Q: The target is a VOC domain-containing protein from Pseudomonadota.

Target sequence: MKLKFSHVDVLVEDLEEACRYYARVFSARISKTLDWQRDGLHVRYAIVMFGAKRLMLVQPFTGNLKALMDSNGEGTIYRHCYSTPDIEAAYDELIDAGVQPENENGKPLSRDNLQSPSGTRIIWLPKRFGHFSIELLEEKELEAFIKDAFAEEPAQIF

Starting minibinder: SRAARRAINKAQSKLSEMAAELGKKYGLTKAEISEVIQRAFSKFKKLYLEHGGDTDDPEILEKIYEESVKELEEVVEELKERARRRRGRRRR

This is the structural model for those sequences.
Amino acid sequence: MKLKFSHVDVLVEDLEEACRYYARVFSARISKTLDWQRDGLHVRYAIVMFGAKRLMLVQPFTGNLKALMDSNGEGTIYRHCYSTPDIEAAYDELIDAGVQPENENGKPLSRDNLQSPSGTRIIWLPKRFGHFSIELLEEKELEAFIKDAFAEEPAQIF
Amino acid sequence: SRAARRAINKAQSKLSEMAAELGKKYGLTKAEISEVIQRAFSKFKKLYLEHGGDTDDPEILEKIYEESVKELEEVVEELKERARRRRGRRRR
């Protein structure tokens, strides 16, 4: 399986303040603020770029990430994110290795669901060693997502 | 201050949870629940900025939260009737 490290997801209490800090202190490029709200999970997040390196700052409002921040504190790294040039091949290699890929709800992900026309295809690995999470994304779709996040629209953040 | 930021985050979490809960109860769509949340958060931010954008006073923050809940409930009431019409048209 060919993987490239992309970023980590880091929990923050105030996304706007955190973005300002990285922009001021490190001259980091900050993406627009993105909002994810689905099935009782609500987060806002932004991508922070330090040259070729990046992280994703995530402010959780509800759900398991809010509970994780409440228990473990601001700055918790809860997800390691990798890209692959062929997400379908990565799915098949996981199956061949005896690993059942999961969807966003931690349920078995079928290969047929990888062909959804609705957006970026994401594979989660079954959690091992506590709350540790590994996320795989299709490289071209991830690159398009990042490009869109840095489009010239003003950032909208609470 | 850090105390104010934590209080704001807690208030936003409560507003978001309330919007999701009421949306489920009344059959609001995902887009409608997002609208409820955005309206409540916008109200909270507007009132917070009207108090200078730096208040640590727990009584002021509680009042801002209460006004934001009122906005949330108003938006839910408006959208509730829309959801009822959808269920009626779906036909049993």

A: All structures and binding outcomes here come from computed predictions, not measurements.

Q: In the first trial, does the binder mutation F41->Q reduce affinity for the target?

A: Yes, it reduces predicted affinity. F41, on helix 2, rests against target H42, R44 and F61, and with glutamine the binder has no reliable placement. A polar amide is probably a poor substitute for the ring's broad, nonpolar face.

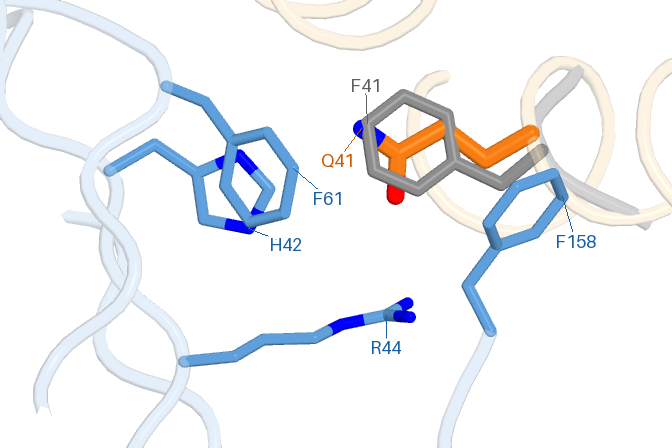
F41->Q is overlaid on the parent pose, with the old side chain gray, the new one orange and target H42, R44 and F61 blue. These views use one predicted model apiece and draw its polar contacts as dashes; some don't hold up in repeat predictions, and the text doesn't count them.

Q: Is S13->D an improvement or a regression over the parent sequence?

A: A regression in predicted binding. S13, on helix 1, lies against target F61 and hydrogen-bonds to its backbone. Aspartate leaves the docking uncertain, perhaps because a carboxylate cannot donate a hydrogen bond as a hydroxyl can.

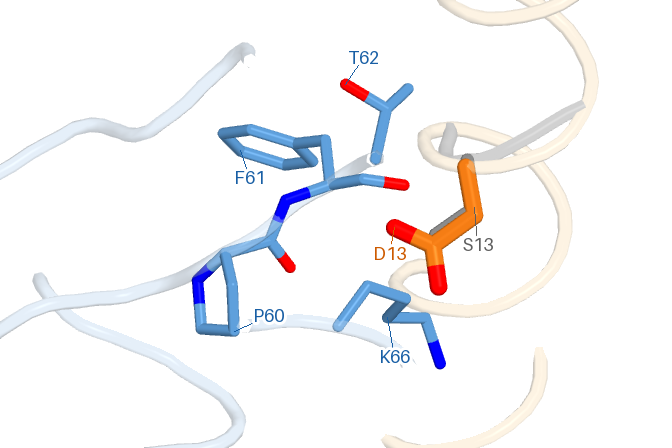
S13->D is overlaid on the parent pose beside target P60, F61 and T62.

Q: Should F44->L go into the affinity-maturation round?

A: Yes, it is predicted to boost binding and joins the parent sequence. Neither side chain at this helix 2 position touches the target consistently. Elsewhere, binder R2 loses its salt bridge to target E74, and binder I37 its packing against target Q37, so the contacts do not explain the gain.

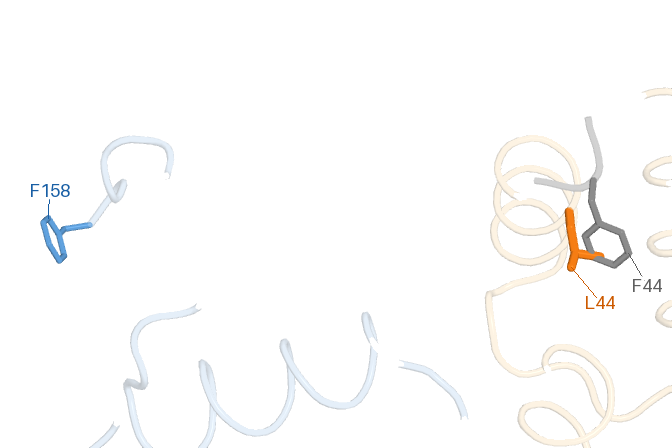
F44->L is shown with target F158.

Q: Does the R5->Q variant bind less well than this new parent?

A: Yes, far less well in the prediction. R5, on helix 1, forms salt bridges with target E17 and E74. Neutral glutamine yields no dependable complex, which suggests that positive charge matters beside this acidic patch.

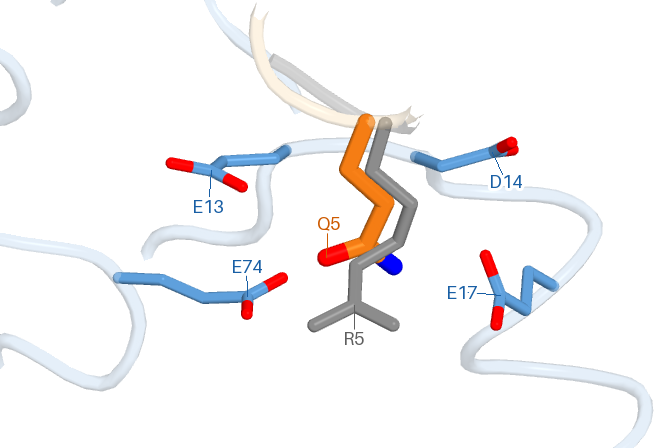
R5->Q is overlaid on the parent pose near target E17 and E74.

Q: Does Q12->R lower the binder's affinity?

A: Yes, computed affinity falls sharply. Q12, on helix 1, hydrogen-bonds to target Q59 and leans on target F61. The arginine variant cannot be placed with confidence, possibly because a longer, charged side chain does not fit where the amide does.

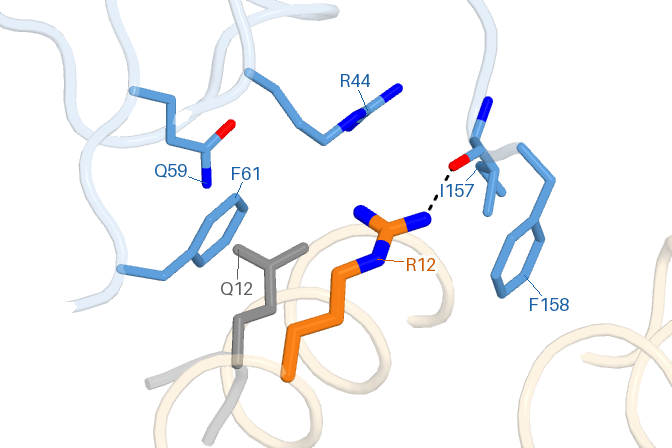
Q12->R is shown with target R44, Q59 and F61.

Q: Taken together, are N9->K, Q38->W and F41->W an improvement or a regression?

A: A large predicted regression. In the parent, N9 on helix 1 hydrogen-bonds to target K66 and the target E13 backbone. On helix 2, Q38 hydrogen-bonds to target R44, which binder F41 also touches. The variant has no clear binding arrangement. The tryptophans may crowd that area, but no mutation can be blamed individually.

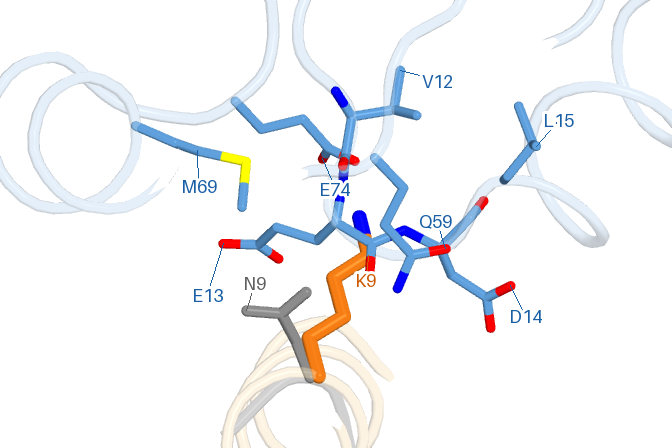
N9->K is overlaid on the parent pose near target E13, D14 and Q59.

Q: Does S13->I belong in affinity maturation?

A: No, it is expected to undermine binding severely. Isoleucine lacks the hydroxyl that bonds to the target F61 backbone, and no convincing complex emerges. As with aspartate, losing that small hydrogen-bond donor is a plausible cause.

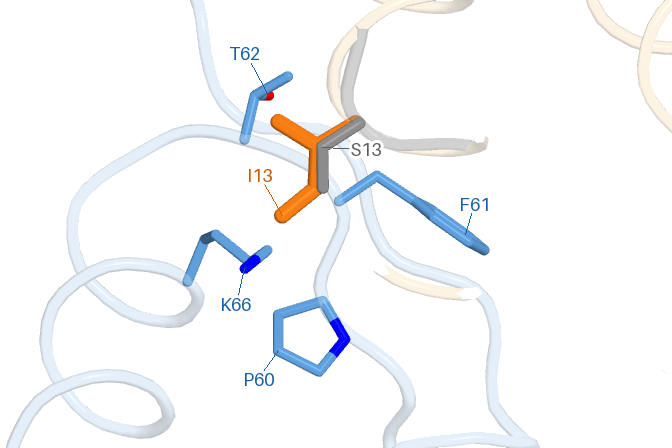
S13->I is overlaid on the parent pose beside target F61, T62 and K66.

Q: With R2->M, R6->H and F41->Y, does the binder hold the target less well?

A: Yes, much less well as modelled. On the parent's helix 1, R2 only grazes target E13, while R6 forms a salt bridge with it. The variant sheds positive charge and adds a hydroxyl to the ring facing target H42, R44 and F61. Either could account for its uncertain placement.

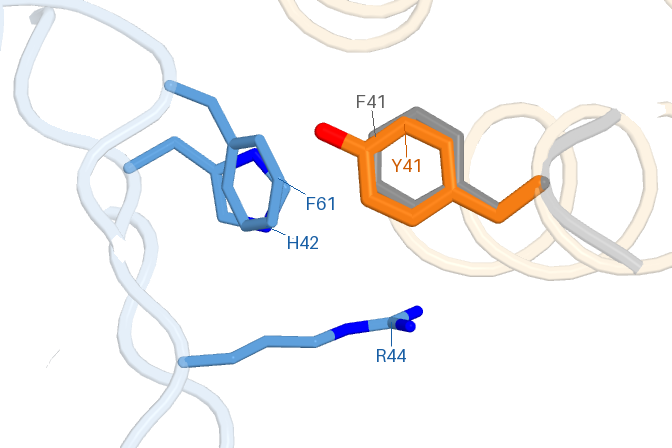
F41->Y is overlaid on the parent pose against target H42, R44 and F61.

Q: Does S16->T reduce affinity?

A: Yes, predicted affinity drops steeply. S16, on helix 1, hydrogen-bonds to target H42. Threonine keeps a hydroxyl, yet the docking becomes unreliable, so its extra methyl group may crowd the site or turn the hydroxyl away.

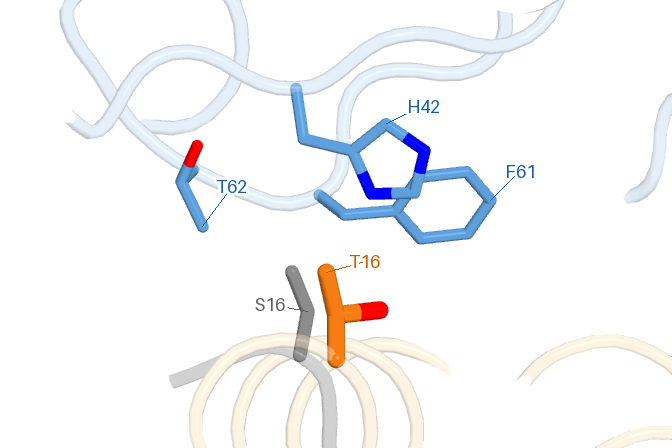
S16->T is shown with target H42, F61 and T62.

Q: Is the combination of R5->A, S13->A and I37->Y a step forward or back?

A: A long step back in computed binding, with no settled placement. It removes the groups that pair with target E17 and E74 and bond to the target F61 backbone. It also enlarges helix 2's I37, which sits against target H42. Earlier trials make binder positions 5 and 13 suspects, but the effects cannot be separated.

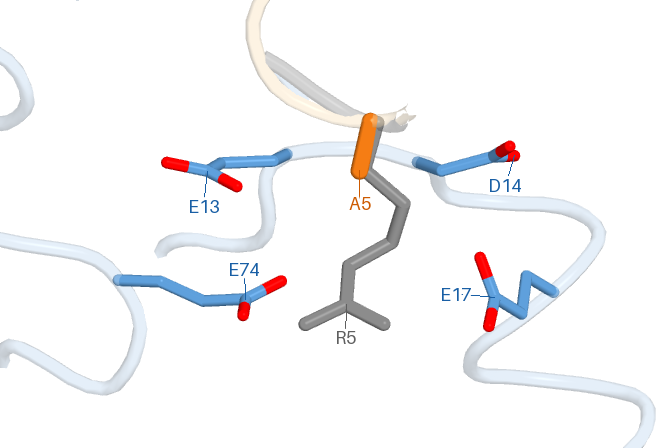
R5->A is overlaid on the parent pose near target E17 and E74.

Q: Should R6->W, S34->D and F41->M go forward for maturation?

A: No, together they are predicted to weaken binding greatly. In the parent, R6 pairs with target E13, S34 on helix 2 brushes target Q37, and F41 covers the patch around target F61. The variant gives no trustworthy complex. Losing both the salt bridge and the phenyl ring could explain that, though the aspartate may contribute.

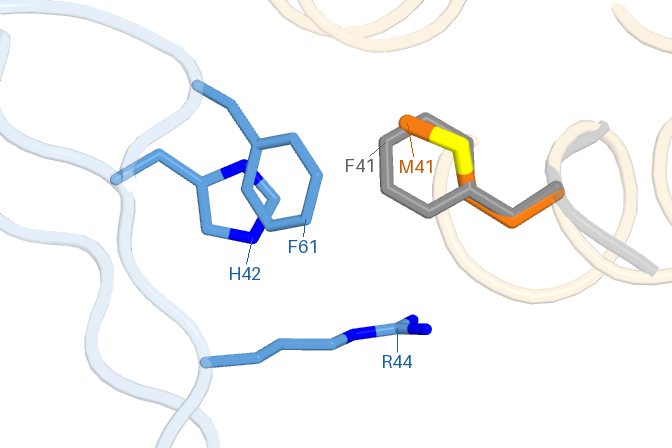
F41->M is overlaid on the parent pose against target H42, R44 and F61.

Q: Does the Q38->A variant bind less well than the parent sequence?

A: No, about as well in the prediction, and the parent stays unchanged. Alanine gives up the hydrogen bond to target R44, which therefore seems dispensable. Meanwhile, binder R5 gains contact with target D14, and binder K30 is no longer close to target R38.

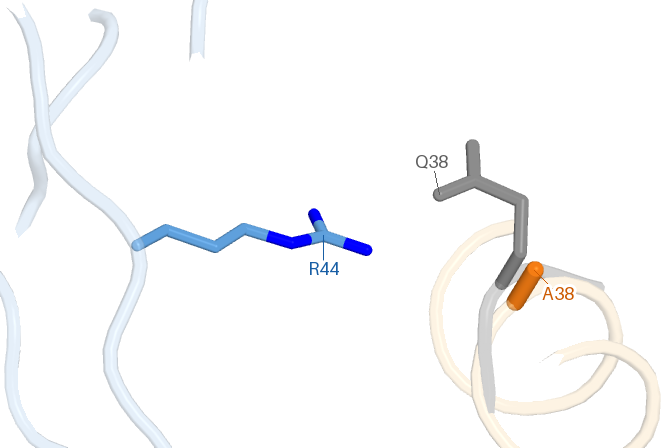
Q38->A is shown with target R44.

Q: Does K30->D cost the binder affinity?

A: No, it raises predicted affinity greatly and enters the parent sequence. K30, on helix 2, holds a positive charge near target R38. Aspartate instead nestles against that arginine and hydrogen-bonds to the target D39 backbone. Relieving the repulsion probably outweighs approaching D39's negative charge.

Helix 1 contacts shift too. Binder R5 swaps target E74 for D14 as a salt-bridge partner and nears the like-charged target R20. Binder N9 switches its hydrogen bond from target K66 to Q59, while binder Q12 loses its bond to Q59.

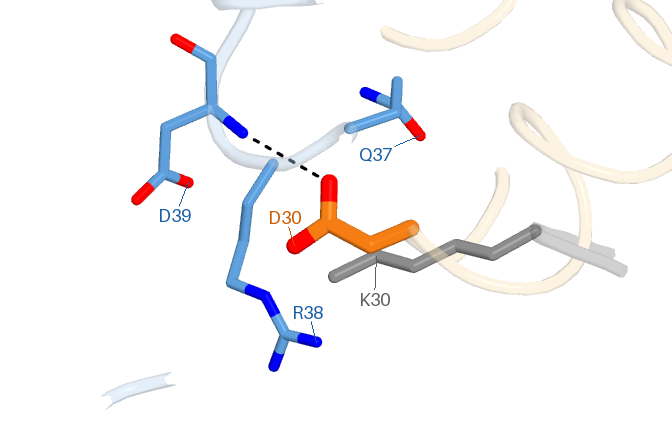
K30->D is shown with target Q37, R38 and D39.

Q: Are S13->Y, I33->H and S34->N an improvement or a regression over that parent?

A: A predicted regression. Binder Y13 loses serine's bond to the target F61 backbone, but hydrogen-bonds to the target's Q59 and E13 backbone and lies against its Q59, F61 and K66. On helix 2, H33 keeps isoleucine's packing against target Q37 and adds a hydrogen bond, while N34 replaces serine's bond to Q37 with a backbone one.

Other contacts appear, although binder E17 parts from target T62. The new interactions apparently do not repay what is lost, and the responsible mutation is unclear.

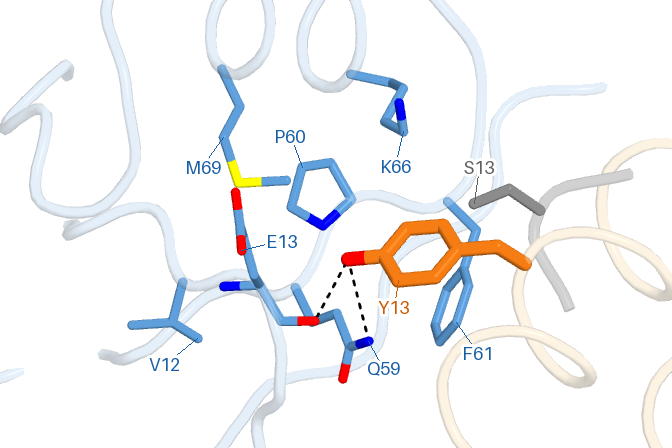
S13->Y is shown with target E13, Q59, F61 and K66.

Q: Should N9->R, A20->I and K45->R go into the maturation round?

A: Yes, they are predicted to strengthen binding, and all are carried forward. Binder N9 hydrogen-bonds to target D14 and Q59, whereas R9 packs and forms salt bridges with target E13 and D14, also bonding to the E13 backbone. On helix 1, A20 scarcely reaches target G40, while the larger I20 rests on target G40 and T62.

On helix 2, R45 keeps lysine's salt bridge to target E16, which binder R5 now reaches too. Both charge pairing and fuller packing may help, but this trial isolates neither.

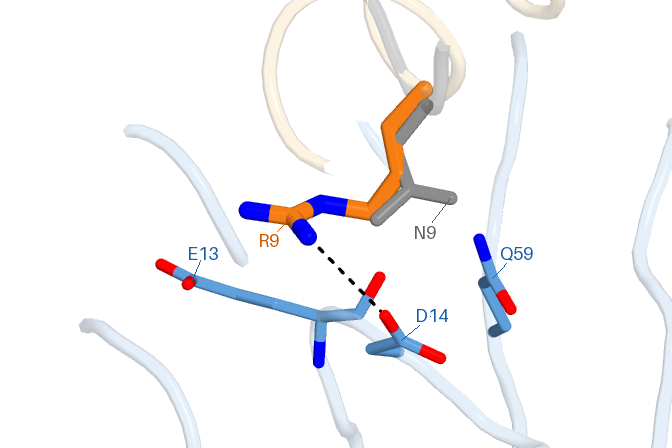
N9->R is shown with target E13, D14 and Q59.

Q: Does a variant with R9->N, Y26->K and A31->S bind less well?

A: No, its modelled binding is on par, and the parent is retained. Asparagine loses the salt bridges but hydrogen-bonds to the target's D14, Q59 and E13 backbone. Binder positions 26 and 31 make no lasting target contact before or after. Unless those mutations compensate, R9 is not essential to the previous gain.

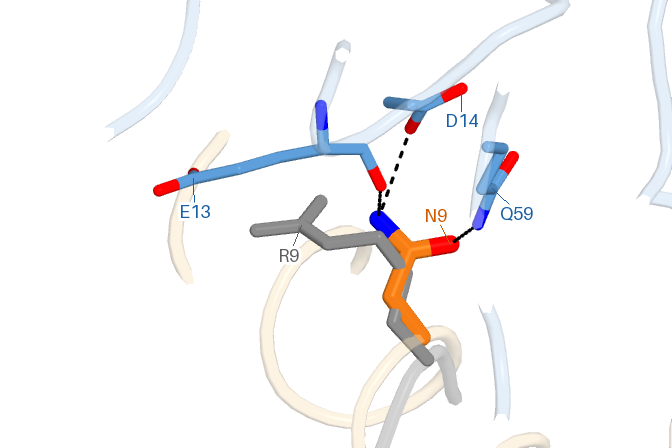
R9->N is shown with target E13, D14 and Q59.

Q: Does F41->T reduce affinity for the target?

A: Yes, predicted affinity falls. Threonine does not sustain the ring's contacts with target H42, R44 and F61, probably because it is too short. Binder R5 also loses its packing and salt bridge with target E17.

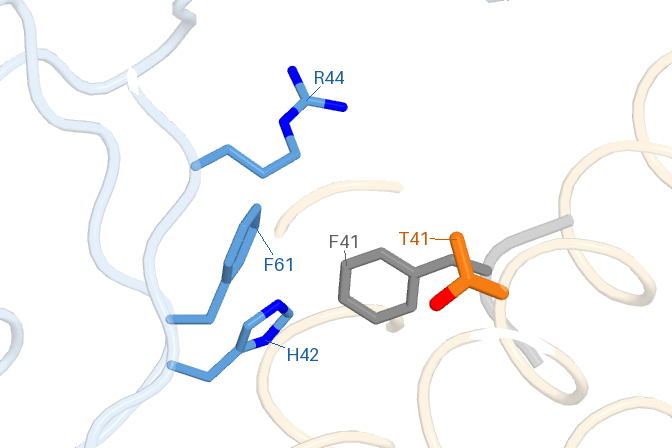
F41->T is shown with target H42, R44 and F61.

Q: Which design ranks best overall?

A: The one carrying F44->L, K30->D, N9->R, A20->I and K45->R. Its interface is modelled with confidence, and its predicted binding is far better than the starting design's.

Its sequence: SRAARRAIRKAQSKLSEMAIELGKKYGLTDAEISEVIQRAFSKLRKLYLEHGGDTDDPEILEKIYEESVKELEEVVEELKERARRRRGRRRR

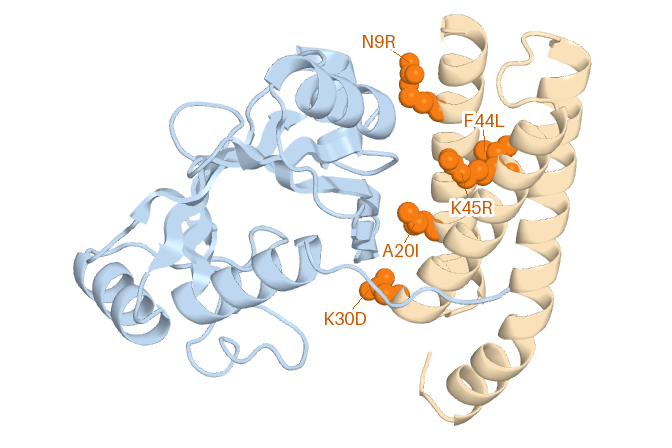
The whole final complex shows the target in pale blue and the binder in pale orange, with side chains that differ from the start as orange spheres.

Q: What does this target want from a binder?

A: The predictions favor phenylalanine at binder position 41, against target H42, R44 and F61. Alongside it, they favor binder Q12 against target F61, and serines at 13 and 16 to hydrogen-bond with the target's F61 backbone and H42.

Around that center, they favor complementary charge: binder R5 toward target D14, E16 and E17, and binder D30 beside target R38. Binder I20, R45 and R9 help as a set, although asparagine seems acceptable at 9. Leucine is preferred to phenylalanine at 44 for no evident interface reason, and binder Q38 appears optional.

The predictions argue against lysine at binder position 30, neutralizing 5, arginine at 12, glutamine or threonine at 41, and replacing either serine, even with threonine at 16.